Interviewer: What is the target?

Designer: Alpha-ribazole phosphatase from Eubacteriales, possibly just one domain. All structures and binding outcomes here are computed, and none is measured.

Interviewer: Here is the target sequence: MMIYLVRHGEIDTGKSKRYIGQVDLPLTSTGIEQTMKLRDRLAGVKLAGIYCSDLNRSFITAKIIALAHQISPVASVDLREISLGEWEGRSFEEIRRNFPVEFARRGANLAGYVPTGGESFADFSDRIMAAFNRLVAGTDGDLLFVGHAGVNRAIISHLLGMPLNNIFQICQDYACLNILCRDLCRDKERYRLKLLNSTEHLEF

The starting binder is a nanobody, numbered sequentially along its chain: QVQLQESGGGLVQAGGSLRLSCAVSGITVGSSSMYWYRQAPGKQRELVAIILTSGTTLYADSAKGRFTISRDNTKNTVYLQMDNLKPEDTAVYYCNAKHDHREYWGQGTQVTVSS

Computed backbone of the complex, before any changes:
Amino acid sequence: MMIYLVRHGEIDTGKSKRYIGQVDLPLTSTGIEQTMKLRDRLAGVKLAGIYCSDLNRSFITAKIIALAHQISPVASVDLREISLGEWEGRSFEEIRRNFPVEFARRGANLAGYVPTGGESFADFSDRIMAAFNRLVAGTDGDLLFVGHAGVNRAIISHLLGMPLNNIFQICQDYACLNILCRDLCRDKERYRLKLLNSTEHLEF
Amino acid sequence: QVQLQESGGGLVQAGGSLRLSCAVSGITVGSSSMYWYRQAPGKQRELVAIILTSGTTLYADSAKGRFTISRDNTKNTVYLQMDNLKPEDTAVYYCNAKHDHREYWGQGTQVTVSS
Repeated sequence: MMIYLVRHGEIDTGKSKRYIGQVDLPLTSTGIEQTMKLRDRLAGVKLAGIYCSDLNRSFITAKIIALAHQISPVASVDLREISLGEWEGRSFEEIRRNFPVEFARRGANLAGYVPTGGESFADFSDRIMAAFNRLVAGTDGDLLFVGHAGVNRAIISHLLGMPLNNIFQICQDYACLNILCRDLCRDKERYRLKLLNSTEHLEF
Repeated sequence: QVQLQESGGGLVQAGGSLRLSCAVSGITVGSSSMYWYRQAPGKQRELVAIILTSGTTLYADSAKGRFTISRDNTKNTVYLQMDNLKPEDTAVYYCNAKHDHREYWGQGTQVTVSS
């Protein structure tokens, strides 16, 4: 079983890096173009399912890819990006400058820290892995997940046994492709990472 | 309450044309991405055309060059102009939208293309 895991196309986060989380930002015109190149790269793949979040950047990316396939994408709220609560929409520099204690606490314990109104990476990873495992078990054949950077990092880090505090060591560029191979060996489920953060389709 | 109502289907000879309409209420057509799907007998429902809020249009390969999605914001209606119809275009056609994290579907309109 092959599992294709992509990140949505480019969104506009403003002049400086921002905590986006579940803010429902649209794809840019560049993000649409990137997604069409993803569609073309995946057009020859036989898919049994296309899954995405209900955030528009993921949903529209999934719809554009689906133009090359004879299946409808299925959106799930359980595949949403991490909720960052009251940090959402604020710049990285604003939080570092104005809330330095909270910023440092999250940096020291990325897995356990909970922004007010949000999720820890541990709770987020549990939510994502529960959804991922349910959808994989419920589908016979190759799958596409149109995820978010955090979602893809959570899946890859879990399957590779990486500590959650290291999750940002996994690069996930806009419209990147990752490929997992799922095998059942002696009744044990085994995943192998076949491709990580490929953007070669964006280069022509 | 979001409602989608398709119309304009029917029987047409191969090479002919039809224009499907999707009357929308409960949302503004220009503020949501709009989709046309079709489902042929014994097949899964497939996406045919997209119109994004920007006005950008995208098509499945089977429809490209023959079908045109458009919208009229004053009538709150989405259209699918289908030209050079082929027997394989025979299907129930569905209008689809997403609003407030929910998908909405019309009841569908039958298009039948005779050889």

Where does it sit?

Designer: On a helical surface that includes the target's I32, M36, F59, I60, K63, I64 and L67, bordered by loop residues such as D24, D54 and L55. Each round is compared with the parent, the best design so far.

Interviewer: What does L52I/L58I/Y59F do in the binder's CDR2?

Designer: Predicted affinity is about level, so the parent stays. I52 keeps the target's I32 and adds I60, I58 adds L67 to M36 and I64, and position 59 remains peripheral. The extra hydrophobic contact brings no evident gain.

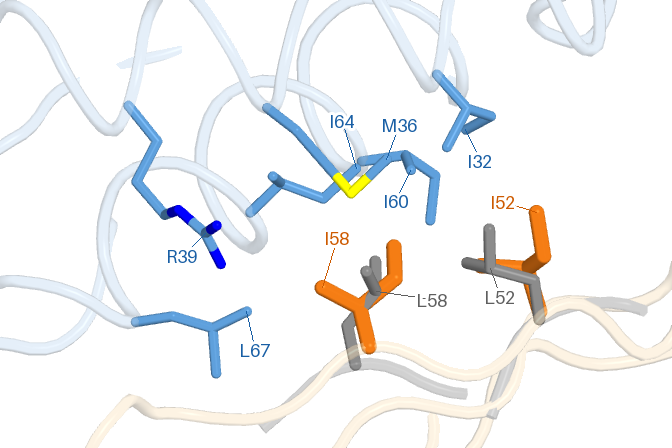
L58I and L52I near the target's I32, M36, I60, I64 and L67, with old side chains gray, new ones orange and target residues blue. The close-ups each come from a single predicted structure, whose polar contacts are dashed; the text counts only contacts that most of the models share.

Interviewer: And Y35R/I50R/H101L?

Designer: Predicted binding is far weaker, with no reliable placement of the binder. In the parent, Y35 and I50 both lie against the target's K63, so arginines there may be repelled. H101L also removes a hydrogen bond donor to the target's D54 backbone, so the cause is unresolved.

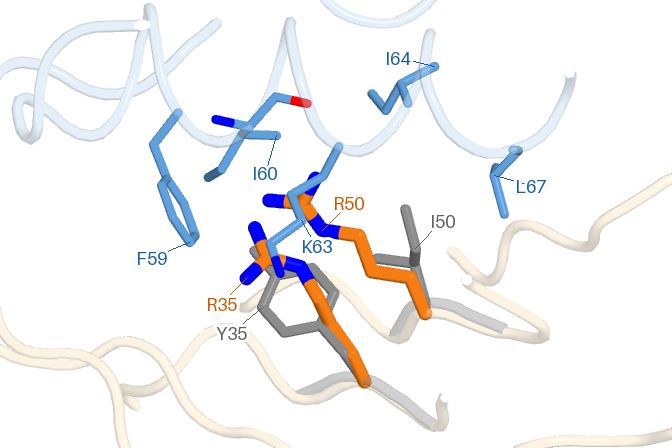
I50R and Y35R laid onto the parent's pose, near the target's F59, K63, I64 and L67.

Interviewer: How does S33N/L58G/K98A fare?

Designer: It is predicted to be tolerated, without displacing the parent. A98 retains the target's F59 but loses lysine's hydrogen bonds to D54 and N56, and G58 gives up M36 and I64. Meanwhile N33 settles against the target's I60 and H101 gains a hydrogen bond to D24, perhaps compensating.

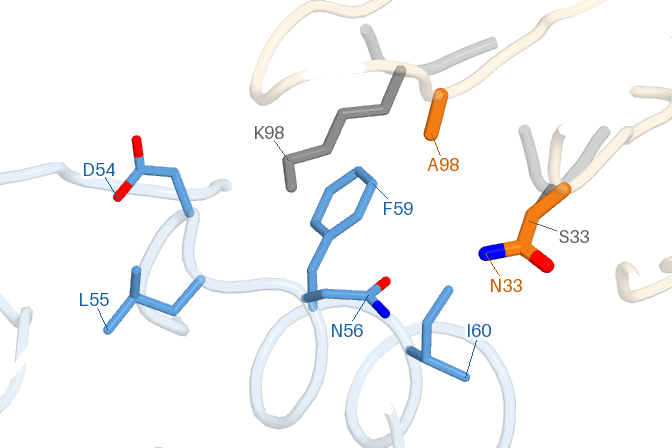
K98A and S33N with the target's D54, N56, F59 and I60.

Interviewer: What about Y35F/Y59L?

Designer: Predicted affinity hardly moves, and the parent stands. In CDR1, F35 still rests on the target's F59 and K63 and adds I60, suggesting the tyrosine hydroxyl is dispensable. The binder's L59 only grazes the target.

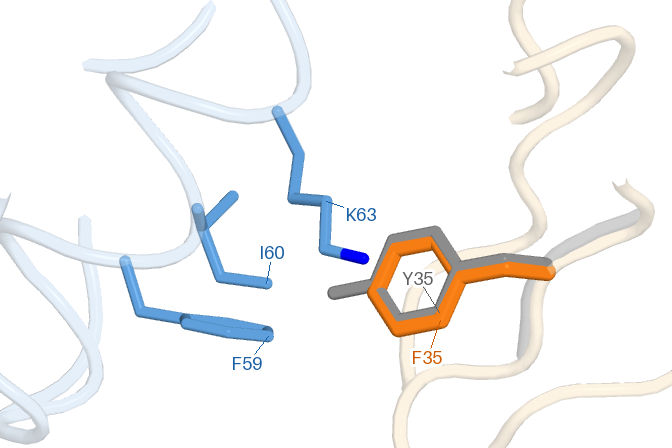
Y35F beside the target's F59, I60 and K63.

Interviewer: What happens with S33L?

Designer: Predicted affinity falls sharply, and the binder's position becomes uncertain. This CDR1 serine only brushes the target's I60. Leucine might seem a natural partner for it, and the contacts don't explain the loss.

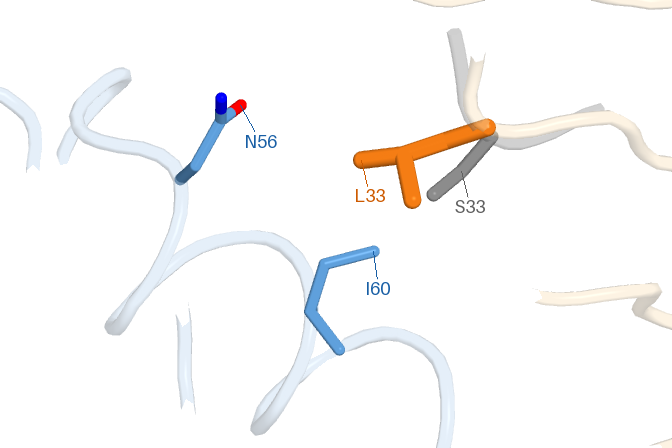
S33L with the target's N56 and I60.

Interviewer: And H101M, in CDR3?

Designer: That is predicted to be very damaging, leaving no dependable pose. Histidine lies against the target's D24 and D54 and hydrogen-bonds to the D54 backbone. Methionine offers neither a ring nor a donor, which probably suits this acidic spot poorly.

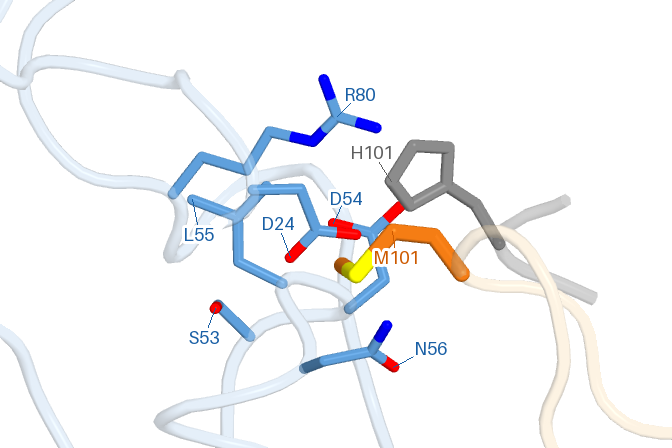
H101M laid onto the parent's pose, near the target's D24, D54, L55 and R80.

Interviewer: What does S33Y give?

Designer: Weaker predicted binding, though Y33 makes fuller contact with the target's I60 than serine does, and the binder's Y35 and Y37 gain packing too. The contacts leave this unexplained, and size alone won't do, since the smaller leucine fares worse.

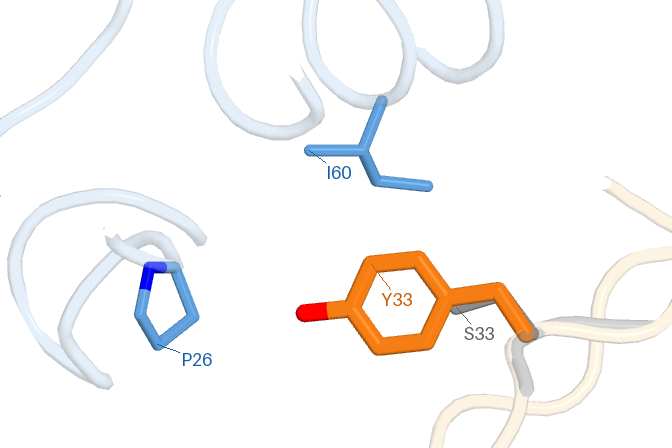
S33Y with the target's P26 and I60.

Interviewer: What about L58I alone?

Designer: Predicted binding is essentially unchanged, so it isn't adopted. Isoleucine keeps leucine's contacts with the target's M36 and I64 and reaches L67. Either seems to suit this hydrophobic patch.

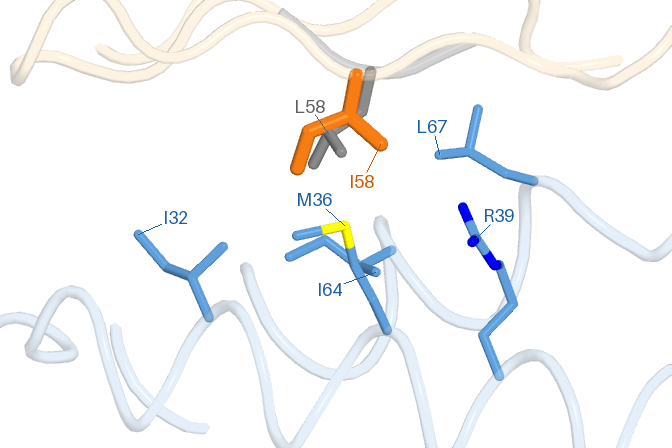
L58I near the target's M36, I64 and L67.

Interviewer: How about K98F/H101Y?

Designer: Predicted affinity rises, and this becomes the parent. F98 trades lysine's hydrogen bonds for packing against the target's D54, N56 and F59. Y101 loses the D54 backbone bond but hydrogen-bonds to D24 and reaches L55. An aromatic neighbor for F59 is plausibly helpful, though this round cannot separate the edits.

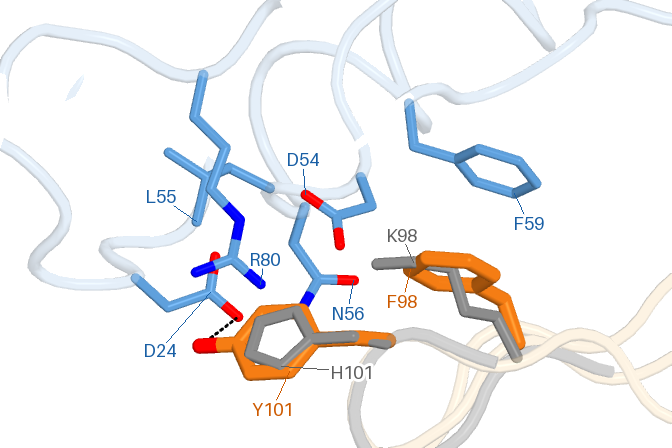
H101Y and K98F with the target's D24, D54, L55, N56 and F59.

Interviewer: What comes of I50D/Y101I?

Designer: Predicted affinity is much lower, and the binder adopts a different pose. D50 forms a salt bridge with the target's R192, while I101 lies among R41, L42, V45, L177 and I179. The original site probably disfavors a charge against I64 and L67, a purely hydrophobic residue beside D24, or both.

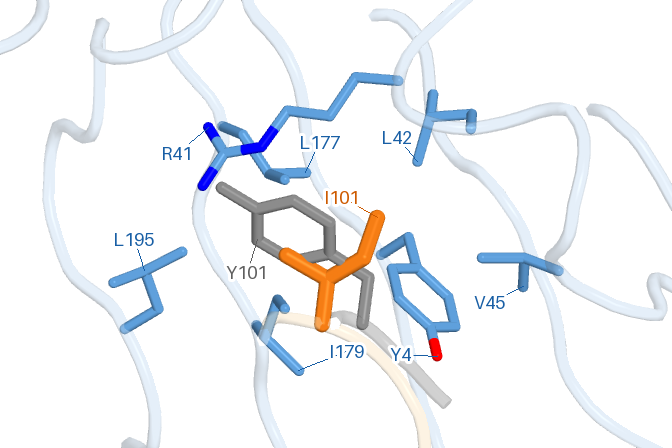
Y101I, with the old binder laid onto the new pose, near the target's Y4, L42, V45, L177 and I179.

Interviewer: And Y35Q/E103V?

Designer: The pair is predicted to bind far worse, with no settled pose. The parent's Y35 and E103 both contact the target's F59 and K63, with E103 in CDR3 making a salt bridge to that lysine. Losing the ring or the charge could be responsible.

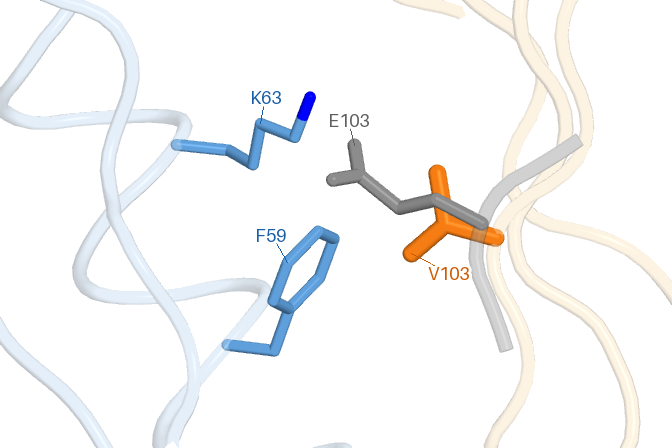
E103V laid onto the parent's pose, beside the target's F59 and K63.

Interviewer: What does F98R/Y101R/E103M do?

Designer: Predicted affinity drops steeply, and no trustworthy pose emerges. Arginines might look suited to the target's D24 and D54, but its K63 and R80 are nearby too. Added positive charge, lost aromatic packing and the missing salt bridge may all contribute.

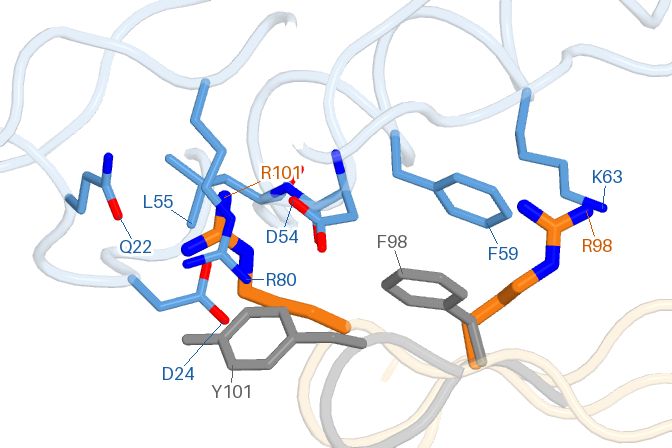
Y101R and F98R laid onto the parent's pose, near the target's D24, D54, F59, K63 and R80.

Interviewer: What about I50V?

Designer: Predicted binding is much weaker, and the placement is unreliable. I50, in CDR2, nestles against the target's K63, I64 and L67. Valine is just one carbon smaller, which suggests this spot needs filling closely.

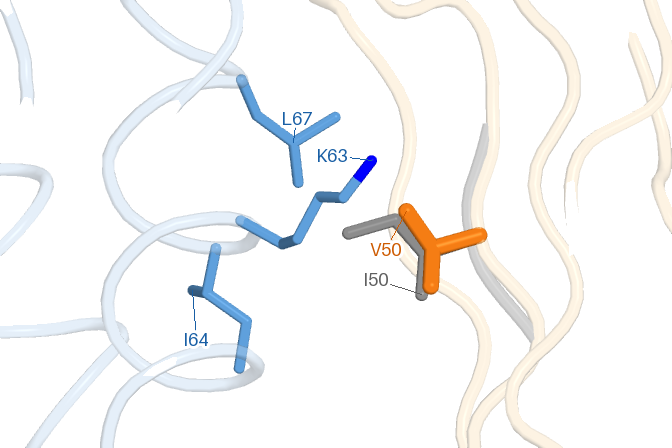
I50V laid onto the parent's pose, with the target's K63, I64 and L67.

Interviewer: And F98L/E103I?

Designer: It is predicted to be severely damaging, without a credible pose. The ring beside the target's F59 goes, as does the salt bridge to K63. Every variant replacing E103 fares badly, which implicates that charge, but each carries other edits too.

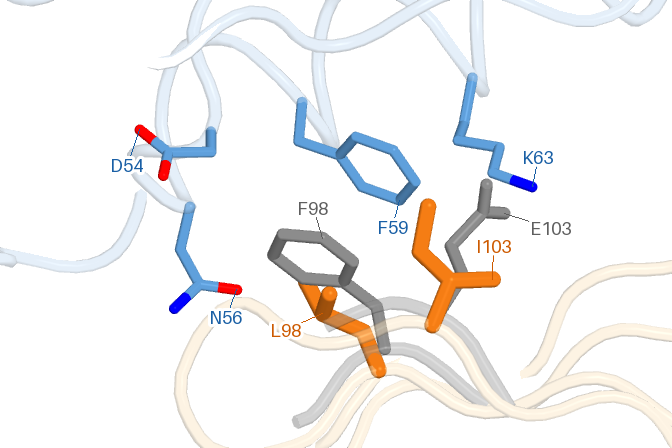
F98L and E103I laid onto the parent's pose, near the target's D54, N56, F59 and K63.

Interviewer: How does Y59I/Y101K turn out?

Designer: Predicted affinity is lower. The binder's position 59 skims the target's L67 before and after, so K101 is the likelier cause. It still touches D24 but loses the hydrogen bond and the packing on D54 and L55, and brings positive charge near the target's R80.

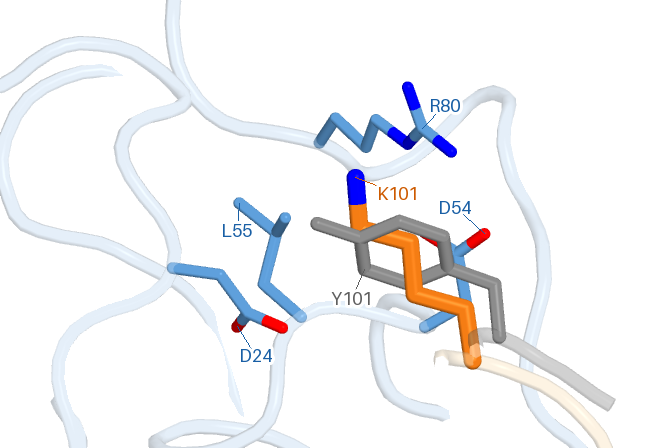
Y101K with the target's D24, D54, L55 and R80.

Interviewer: What about G30S/T56I/L58I?

Designer: This is predicted to bind better and becomes the parent. Position 30 makes no lasting contact either way, I56 now brushes the target's I32, and I58 again adds L67. L58I alone is neutral in the starting design, so the other edits or the combination may matter, but the contacts don't say which.

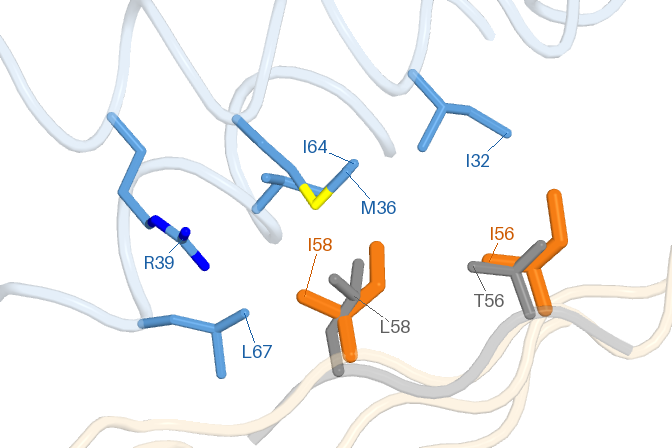
L58I and T56I near the target's I32, M36, I64 and L67.

Interviewer: And Y101H?

Designer: Predicted affinity is higher, and the edit is kept. Histidine gives up tyrosine's hydrogen bond to the target's D24 and regains the one to the D54 backbone, still lying against D24, D54 and L55. That bond may be the better match, and the result suggests K98F drives the earlier paired gain.

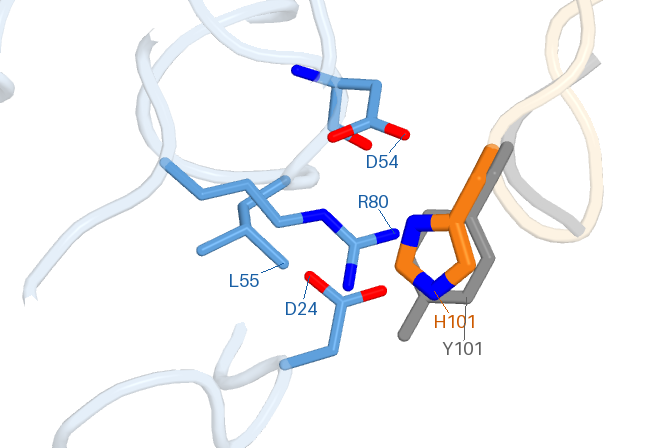
Y101H beside the target's D24, D54, L55 and R80.

Interviewer: Which design is best overall?

Designer: This one, carrying G30S/T56I/L58I/K98F. It is predicted to bind far better than the start, with a confidently modelled interface.

Its sequence is: QVQLQESGGGLVQAGGSLRLSCAVSGITVSSSSMYWYRQAPGKQRELVAIILTSGITIYADSAKGRFTISRDNTKNTVYLQMDNLKPEDTAVYYCNAFHDHREYWGQGTQVTVSS

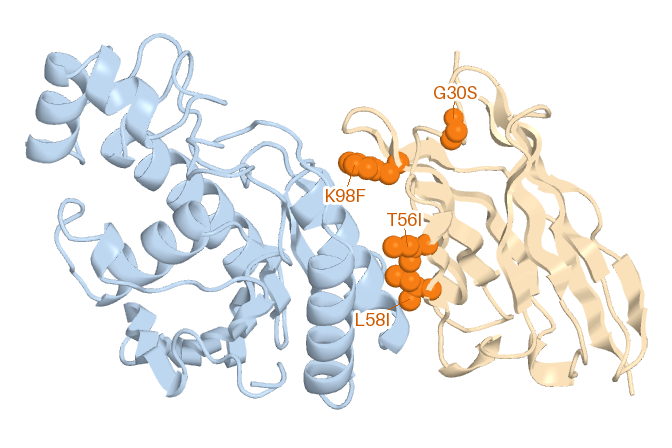
The final complex, with the target pale blue, the binder pale orange and side chains differing from the start as orange spheres.

Interviewer: So what does this target want from a binder?

Designer: The predictions favor surrounding the target's K63 with hydrogen bonds from the binder's Y37 and N96, an acid at 103 and an aromatic ring at 35, though Y37 and N96 are never varied. They favor isoleucine at 50 against the target's I64 and L67, with hydrophobic support from binder positions 47, 52 and 58. In CDR3, they favor phenylalanine at 98 beside the target's F59, and histidine at 101 bonding to the D54 backbone.

The binder's position 59 appears permissive. The predictions argue against shrinking I50, leucine or tyrosine at 33, and methionine at 101. Less certainly, because the edits come in groups, they disfavor charges at 35 or 50, removing the acid at 103, and aliphatic residues, lysine or arginine at 101.